# An antibody Fv against a Pseudomonas DUF3077 protein

The starting design is an antibody Fv that sits against a helical surface of a DUF3077 domain-containing protein from Pseudomonas, with both of its chains making contact.

Target: MELRPRRETGLFSLSPGTDAEALMANASEDLLSISVIACDLADDLHGSRRSVALALSRMADGVRLMVEGMLDHIEVRSVKAKP

Starting design: VH: EVKLVESGGGLVAPGGSLKLSCAASGFDFEDYLMSWVRQTPEKRLEWVAYILLSPDATYYPDTVKGRFTISRDNAKNTLYLQMSSLKSEDTAIYYCIRHASRSTYWGQGTTLTVSS VL: DVLMTQTPLSLPVSLGDQASISCRSSQTVVVSEDYIPFEWYLQKPGQSPKLLIYRASNRASGVPDRFSGSGSGTDFTLKISRVEAEDLGVYYCFQFLHFPRTFGGGTKLEIK

Predicted structure:
């Protein structure tokens, strides 16, 4: 993985040479983790705080589906352009 | 009084298909991540599918991707696992799981045997 | 996939002994000091697995205080201070930070 999700400077940085497919695959995995962790947090909460955690999970699901859709598009374009 | 009841297991020939169901009650089904875990005859536990709060949001390991489909019907409080192109390696007890760190619950399991 | 390696695979004990089970992950399993998506399960004979420890160190409801979990990062330990007959079975570690979510291979706690 060429992304460095470390917080030394408070920001993510991109390694030179990282391609869009690798970035989106990593983003998809992170969004999946966010969705799962938000559901887990909701189990500790009640009322409006629980509702917010569940909403965060659903939002992460939505963004991940967009990223997966773009990833599928990039793979198709890469195959067609190869030769 | 969380209750998860799996059904639909049985004996299937290699290459066959089978659909498992899990009836859920005692909790707000739509607010939980649901999954299927299988236990092989060697007692190993393998995570085979999960479905997030959004029913279109699913994930599969490579061992079953393209052969298994998890789905949920939030109106019926039911989780499903459609399995196809079954192999002898798919022989296992299949558990329906509501995973929530402090309150994770496993059903009793339903057995799939893939054999000639 | 994150490999979860449990040792030992079989742990014979006498009742009243202390038992220690280790789980090592091939990648770090931690989000923060206060959130470690790592669990221990116990499967007693004839039963489905049941949650024993969540977030590496917290006992699930109804779990006796003779069970303790510790560790962070890649090395995790479950200790039983005084083994009782009801503790016998197979112990599994589980991580859910990395996908696919993975279990350890199991450690069978059994009588010598």
């Amino acid at each position: 993985m060429e992304l460095r999700p470390r917080r030394e400077t408070g920001l993510f940085s991109l390694s030179p040479g990282t391609d869009a497919e690798a970035l989106m695959a990593n983003a998809s995995e992170d969004l999946l983790s966010i969705s799962v962790i938000a559901c887990d947090l909701a189990d500790d909460l009640h009322g409006s705080r629980r509702s917010v955690a569940l909403a965060l999970s659903r939002m992460a699901d939505g963004v991940r589906l967009m990223v997966e859709g773009m990833l599928d598009h990039i793979e198709v374009r890469s195959v067609k352009a190869k030769p | 009084e969380v209750k998860l009841v799996e059904s639909g297991g049985g004996l299937v020939a290699p290459g066959g298909s089978l659909k498992l169901s899990c009836a859920a009650s005692g909790f707000d089904f739509e607010d939980y991540l649901m999954s299927w875990v299988r236990q092989t005859p060697e007692k190993r536990l393998e995570w085979v599918a999960y479905i997030l709060l959004s029913p279109d949001a699913t994930y599969y390991p490579d061992t079953v991707k393209g052969r298994f489909t998890i789905s949920r019907d939030n109106a019926k409080n039911t989780l499903y696992l459609q399995m196809s192109s079954l192999k002898s390696e798919d022989t296992a007890i299949y558990y329906c799981i509501r995973h929530a760190s402090r309150s994770t619950y496993w059903g009793q399991g339903t057995t799939l045997t893939v054999s000639s | 996939d994150v490999l979860m390696t449990q040792t030992p695979l079989s742990l014979p004990v006498s009742l009243g002994d202390q038992a220690s089970i280790s789980c090592r992950s091939s990648q770090t399993v931690v989000v923060s000091e206060d959130y470690i998506p790592f669990e221990w399960y116990l499967q007693k004979p004839g039963q489905s697995p049941k949650l024993l420890i969540y977030r590496a160190s917290n006992r699930a409801s109804g779990v006796p205080d003779r069970f303790s979990g510790s560790g962070s990062g890649t090395d995790f330990t479950l200790k039983i201070s005084r083994v009782e007959a009801e503790d016998l079975g197979v112990y599994y570690c589980f991580q859910f930070l990395h996908f696919p979510r993975t279990f350890g291979g199991g450690t069978k706690l059994e009588i010598k």

Every structure and effect on binding here is a model's prediction, presumably a reasonable guess, but never a measurement. Antibody residues carry H: or L: and are numbered sequentially along each chain; residues without a prefix are the target's.

CDR-H1 lies by Leu54 and Arg58, CDR-H2 runs from Leu32 to Asp61 and Leu65, and CDR-H3 meets Asp40, Asp43 and Asp44. The light chain reaches Leu32, Ser33, Val36, Ile37, Asp40 and Asp44. Each candidate is built from and compared with the reference, the best design so far.

## Leu32 and the arginine patch

Problem: L:Phe99 rests against Leu32, Ser33 and Val36. What does tyrosine in place of L:Phe99 do?

Solution: The swap is predicted to be advantageous and enters the reference. Tyrosine touches only Leu32. Its hydroxyl may suit a partly exposed spot, but the contacts do not explain the gain.

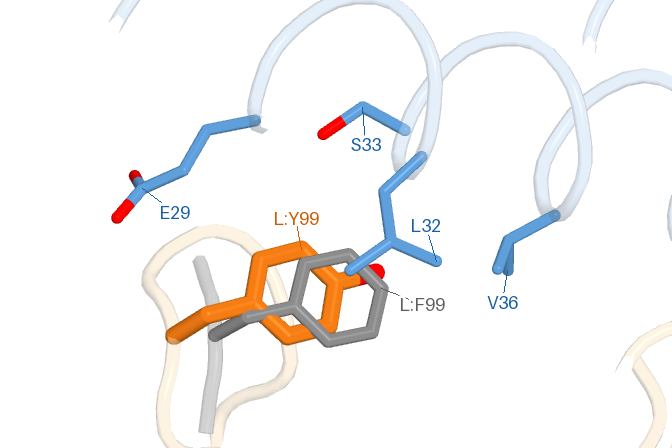
Tyrosine in place of L:Phe99 near Leu32, Ser33 and Val36, with the old side chain gray, the new one orange and the target's residues blue. Here and below, any dashes link polar atoms that lie close in one sampled model; the description keeps to bonds found in a majority of the models.

Problem: H:Asp31 touches Leu54 and forms a salt bridge with Arg58. How does glutamate in place of H:Asp31 fare?

Solution: It is predicted to be tolerated, with no real change, so aspartate stays. The longer acid keeps Leu54 and pairs with Arg50 instead, apparently trading one salt bridge for another.

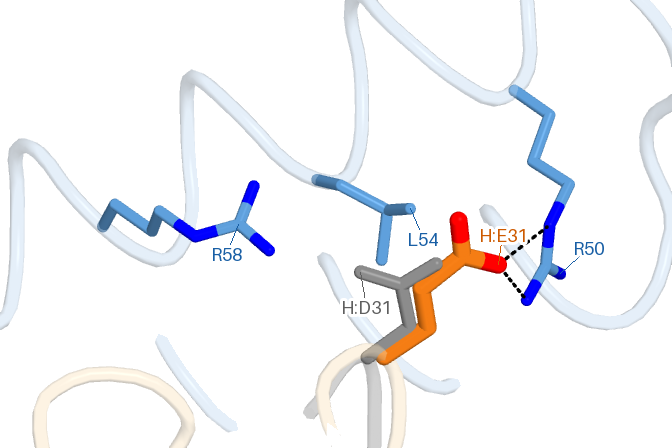
Glutamate in place of H:Asp31, with Arg50, Leu54 and Arg58.

Problem: H:Tyr32 hydrogen-bonds to Arg50. What follows from aspartate in place of H:Tyr32?

Solution: The prediction is neutral, and the reference stands. Aspartate finds no steady partner, but H:Tyr50 gains Leu32 and Val36, and H:Arg98 pairs with Asp43, perhaps compensating.

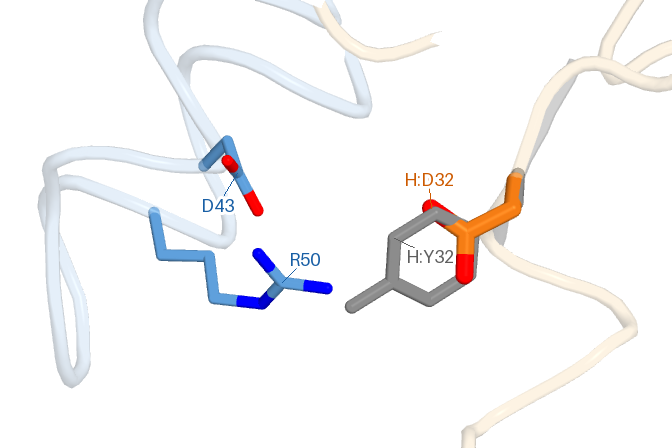
Aspartate in place of H:Tyr32, with Asp43 and Arg50.

Problem: H:Leu53 lies against Cys39, Leu54 and Arg58, and its backbone bonds to Asp61. What about proline in place of H:Leu53?

Solution: This is predicted to be severely damaging, and no reliable bound arrangement emerges. Proline lacks a backbone NH and restricts the loop's shape, so it probably disrupts the bond to Asp61.

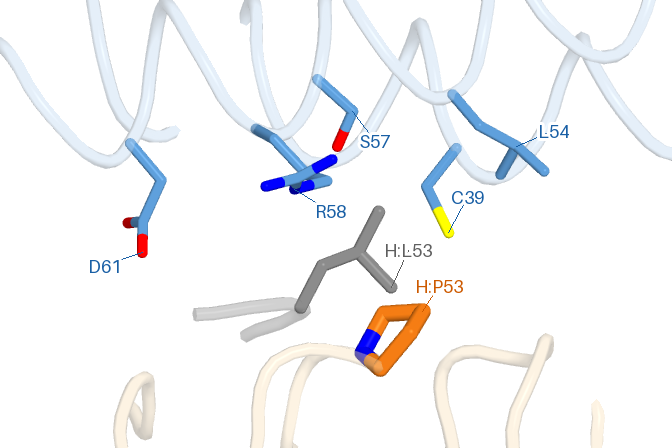
Proline in place of H:Leu53, with Cys39, Leu54, Arg58 and Asp61.

Problem: What happens with phenylalanine in place of H:Asp31, the neighbor of Leu54 and partner of Arg58?

Solution: Heavy damage is predicted, and the model cannot place the antibody with confidence. A bulky, uncharged ring likely suits this arginine-rich patch poorly.

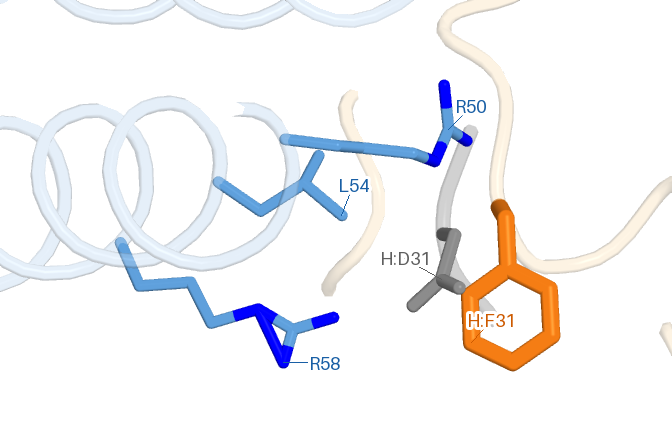
Phenylalanine in place of H:Asp31, with Arg50, Leu54 and Arg58.

Problem: How does glutamine in place of H:Tyr32, which bonds to Arg50, compare?

Solution: The swap is predicted to be tolerated, without gain, and is not kept. Glutamine only grazes Asp43 and Arg50. Nearby contacts rearrange: H:Asp31 pairs with Arg50, and H:His99 replaces H:Ser101 at Asp40. The tyrosine's bond seems dispensable.

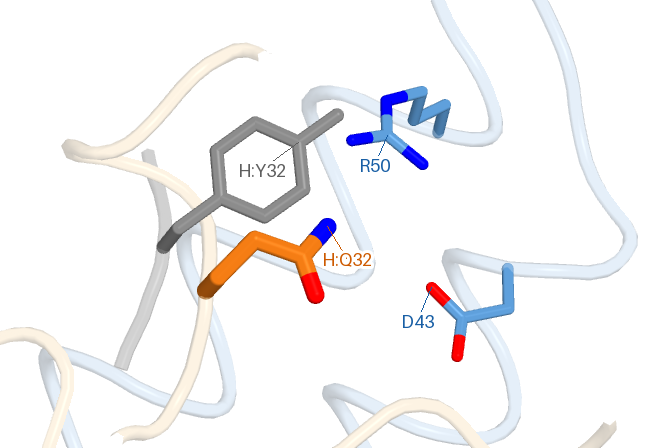
Glutamine in place of H:Tyr32, with Asp43 and Arg50.

## Around Asp40, Arg58 and Asp61

Problem: L:Tyr35 lies against Ile37 and Asp40 and hydrogen-bonds to the latter. What does phenylalanine in place of L:Tyr35 do?

Solution: It is predicted to be strongly damaging, leaving the docking uncertain. Only the hydroxyl is removed, which suggests that its bond to Asp40 matters.

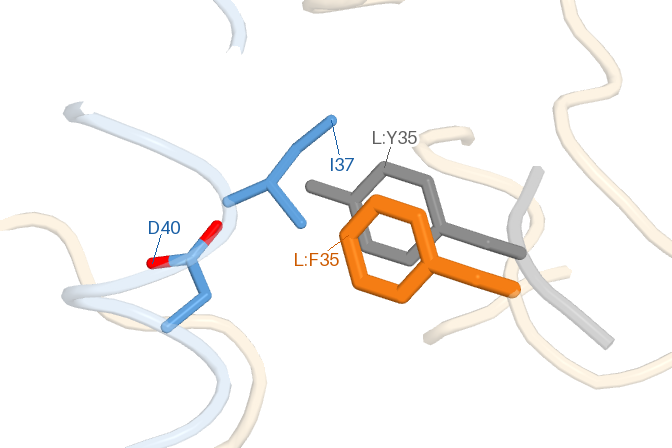
Phenylalanine in place of L:Tyr35, with Ile37 and Asp40.

Problem: H:Leu53 touches Cys39, Leu54 and Arg58, and both it and H:Ser54 bond to Asp61. What follows from histidine in place of H:Leu53 together with tyrosine in place of H:Ser54?

Solution: The pair is predicted to be damaging. Histidine bonds to Ser57 but leaves Cys39 and Leu54. Tyrosine spreads over Asp61, Gly62 and Leu65 without serine's hydrogen bonds, and H:Glu30 loses its backbone bond to Arg58. This candidate alone cannot apportion the blame.

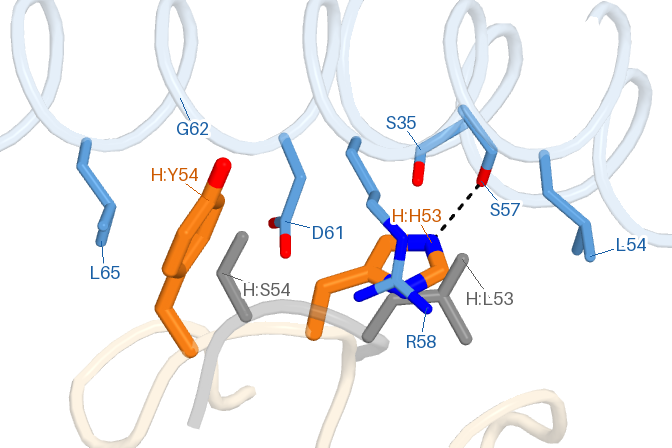
Histidine in place of H:Leu53 and tyrosine in place of H:Ser54, with Ser57, Arg58, Asp61 and Leu65.

Problem: What about asparagine in place of H:Asp31, the acid touching Leu54 and paired with Arg58?

Solution: The prediction is that it is damaging. Asparagine keeps Leu54, but the salt bridge becomes an ordinary hydrogen bond. Since glutamate is tolerated and both uncharged replacements lose ground, negative charge appears to be what counts.

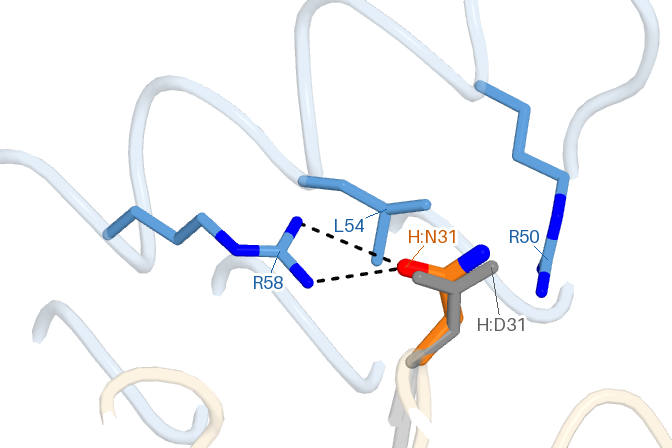
Asparagine in place of H:Asp31, with Arg50, Leu54 and Arg58.

Problem: H:Ser54 bonds to Asp61 through both backbone and side chain. How does tyrosine in place of H:Ser54 fare alone?

Solution: It is predicted to be very damaging. The backbone bond survives and the ring reaches Gly62 and Leu65, but H:Glu30 loses Arg58 and H:Leu53 loses Leu54. The ring may push the loops out of position, an effect that histidine at H:53 seems to soften in the paired candidate.

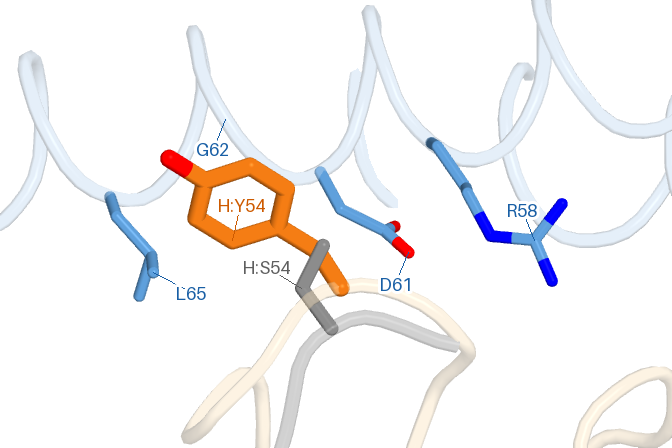
Tyrosine in place of H:Ser54, with Arg58, Asp61, Gly62 and Leu65.

Problem: What happens with serine in place of L:Tyr35, which touches Ile37 and bonds to Asp40?

Solution: Severe damage is predicted, with no dependable placement on the target. Serine has a hydroxyl but is probably too short to reach Asp40 or cover Ile37. The site seems to need ring and hydroxyl together.

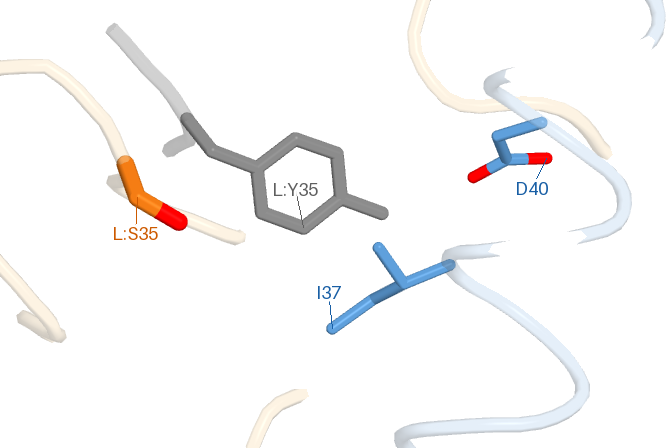
Serine in place of L:Tyr35, with Ile37 and Asp40.

Problem: H:Ala100 sits against Asp43. What does lysine in place of H:Ala100 do?

Solution: The swap is predicted to be highly damaging, and the modelled complex becomes unreliable. Although the nearby acids complement its charge, lysine may simply lack room.

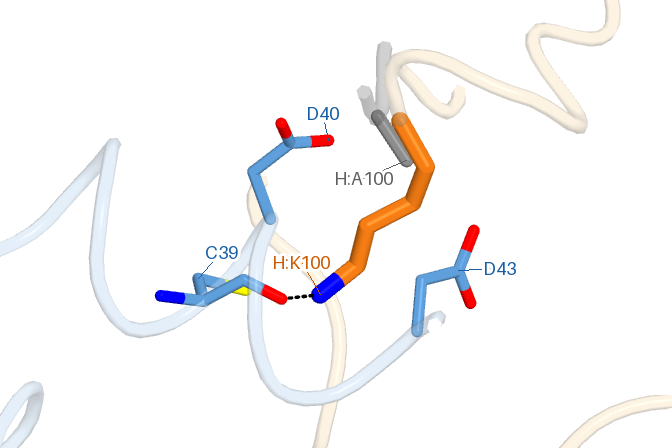
Lysine in place of H:Ala100, with Cys39, Asp40 and Asp43.

## The heavy-chain loops along the helices

Problem: H:Ala57 touches Asp61 and Leu65, and H:Arg102 forms a salt bridge with Asp44. What follows from asparagine in place of H:Ala57 plus lysine in place of H:Arg102?

Solution: Together they are predicted to be advantageous, and both join the reference. Asparagine bonds to Arg64 and the backbone of Asp61, while lysine keeps the salt bridge. H:Tyr50 gains Leu32 and Val36, and the H:Ser103 backbone bonds to Asp43, though H:Leu53 loses Leu54 and H:Ala100 loses Asp43. The added hydrogen bonds may help, but this candidate isolates neither swap.

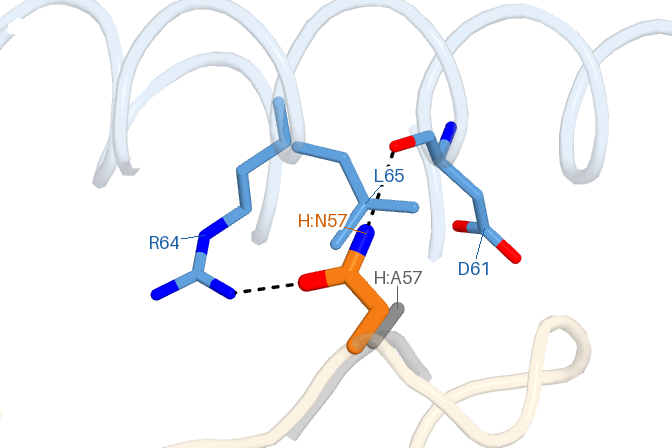
Asparagine in place of H:Ala57, with Asp61, Arg64 and Leu65.

Problem: H:Tyr32 now only brushes Asp43 and Arg50, while H:Leu52 touches Leu32 and Asp61. What about threonine in place of H:Tyr32 with asparagine in place of H:Leu52?

Solution: This combination is predicted to be badly damaging. Threonine has no steady contact, and asparagine bonds to Asp61 but abandons Leu32. Neighboring contacts with Cys39, Leu54 and Arg58 also go. Because H:32 accepts other swaps, lost hydrophobic contact at H:52 is the likelier cause, though unproven.

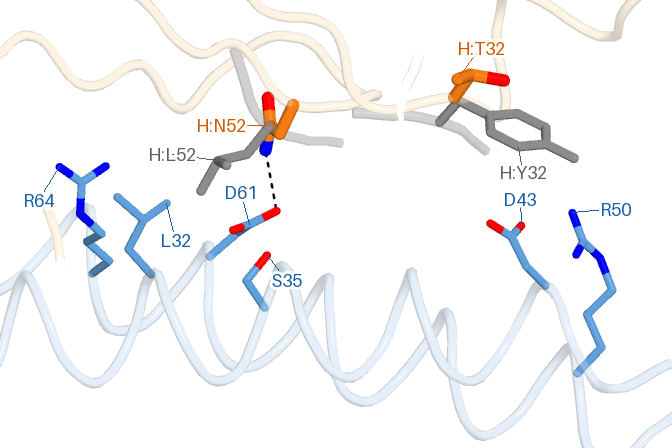
Threonine in place of H:Tyr32 and asparagine in place of H:Leu52, with Leu32, Asp43, Arg50 and Asp61.

Problem: H:Leu33 rests against Val36 and Cys39. How does glutamine in place of H:Leu33 compare?

Solution: It is predicted to be tolerated but no better, so leucine stays. Glutamine keeps both contacts and bonds to the side chain and backbone of Ser35, perhaps just repaying the cost of burying a polar group.

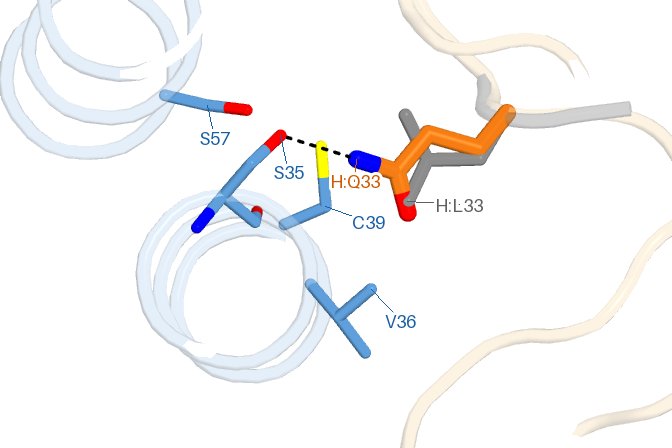
Glutamine in place of H:Leu33, with Ser35, Val36 and Cys39.

Problem: What happens with isoleucine in place of H:Ser54, whose backbone and hydroxyl both bond to Asp61?

Solution: Little change is predicted, and serine remains. Isoleucine still touches Asp61 and keeps the backbone bond. Serine's hydroxyl therefore seems optional, and tyrosine's trouble is more likely its size.

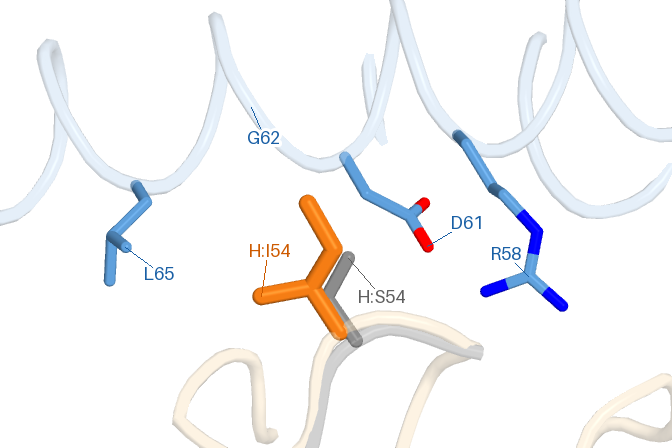
Isoleucine in place of H:Ser54, with Arg58, Asp61, Gly62 and Leu65.

Problem: H:Leu52 touches Leu32 and Asp61. What does phenylalanine in place of H:Leu52 do?

Solution: This swap is predicted to be advantageous and is carried forward. The ring covers Leu32, Ser35 and Val36, probably filling this largely nonpolar patch better. H:Tyr50 gives up Leu32, and H:Asn57 shifts its bond from the backbone of Asp61 to the side chain.

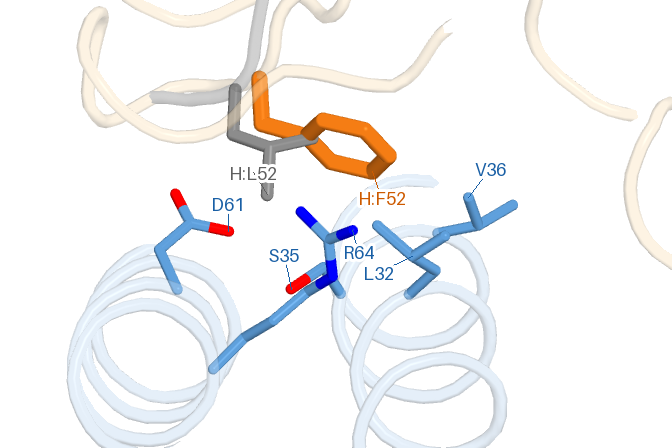
Phenylalanine in place of H:Leu52, with Leu32, Ser35, Val36 and Asp61.

Problem: H:Lys102 touches Asp44 and forms a salt bridge with it. What follows from arginine in place of H:Lys102, restoring the original residue?

Solution: The reversal is predicted to be strongly damaging. Arginine makes the same contacts, so they do not explain the drop. Lysine is favored in this background and may have contributed to the earlier paired gain.

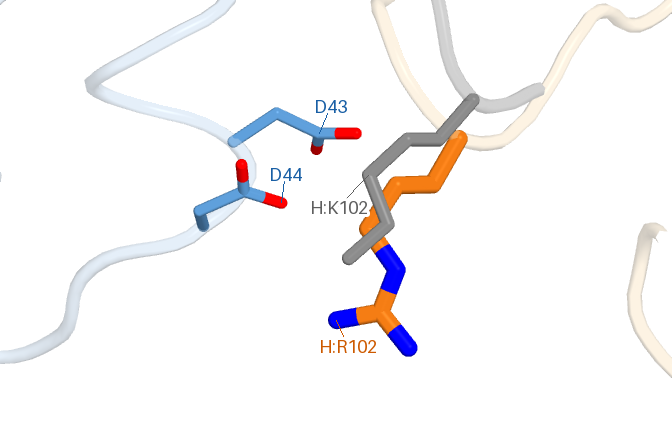
Arginine in place of H:Lys102, with Asp43 and Asp44.

## What this target wants from a binder

The best design carries L:Tyr99, H:Asn57, H:Lys102 and H:Phe52. Its interface is modelled with confidence, and it is predicted to be far better than the start.

Final design: VH: EVKLVESGGGLVAPGGSLKLSCAASGFDFEDYLMSWVRQTPEKRLEWVAYIFLSPDNTYYPDTVKGRFTISRDNAKNTLYLQMSSLKSEDTAIYYCIRHASKSTYWGQGTTLTVSS VL: DVLMTQTPLSLPVSLGDQASISCRSSQTVVVSEDYIPFEWYLQKPGQSPKLLIYRASNRASGVPDRFSGSGSGTDFTLKISRVEAEDLGVYYCFQFLHYPRTFGGGTKLEIK

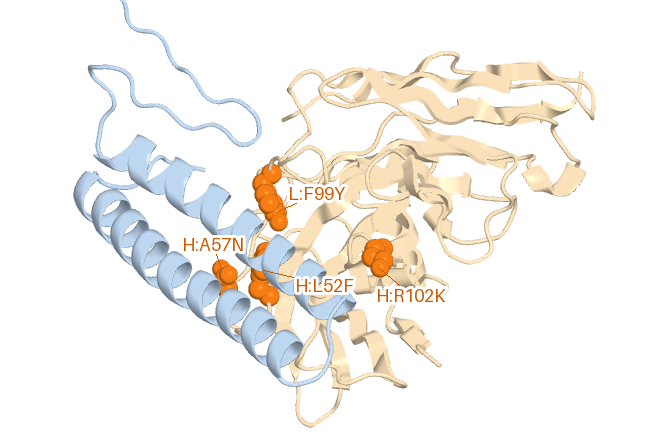
The whole final complex, with the target pale blue, the binder pale orange and the side chains that differ from the start as orange spheres.

The predictions favor an acid at H:31 facing Arg58 or Arg50, tyrosine at L:35 for Ile37 and Asp40, and lysine at H:102 opposite Asp44. Around Leu32 they favor aromatic rings: phenylalanine at H:52 and tyrosine at L:99. Near Asp61, they favor keeping leucine at H:53, a modest side chain at H:54 and the backbone bonds of both. Asparagine at H:57 adds bonds to Asp61 and Arg64, though it is never tested alone. H:32 and H:33 show some latitude.

The predictions argue against neutralizing H:31, removing the ring or hydroxyl at L:35, and placing proline at H:53, tyrosine at H:54, lysine at H:100 or, in the final background, arginine at H:102.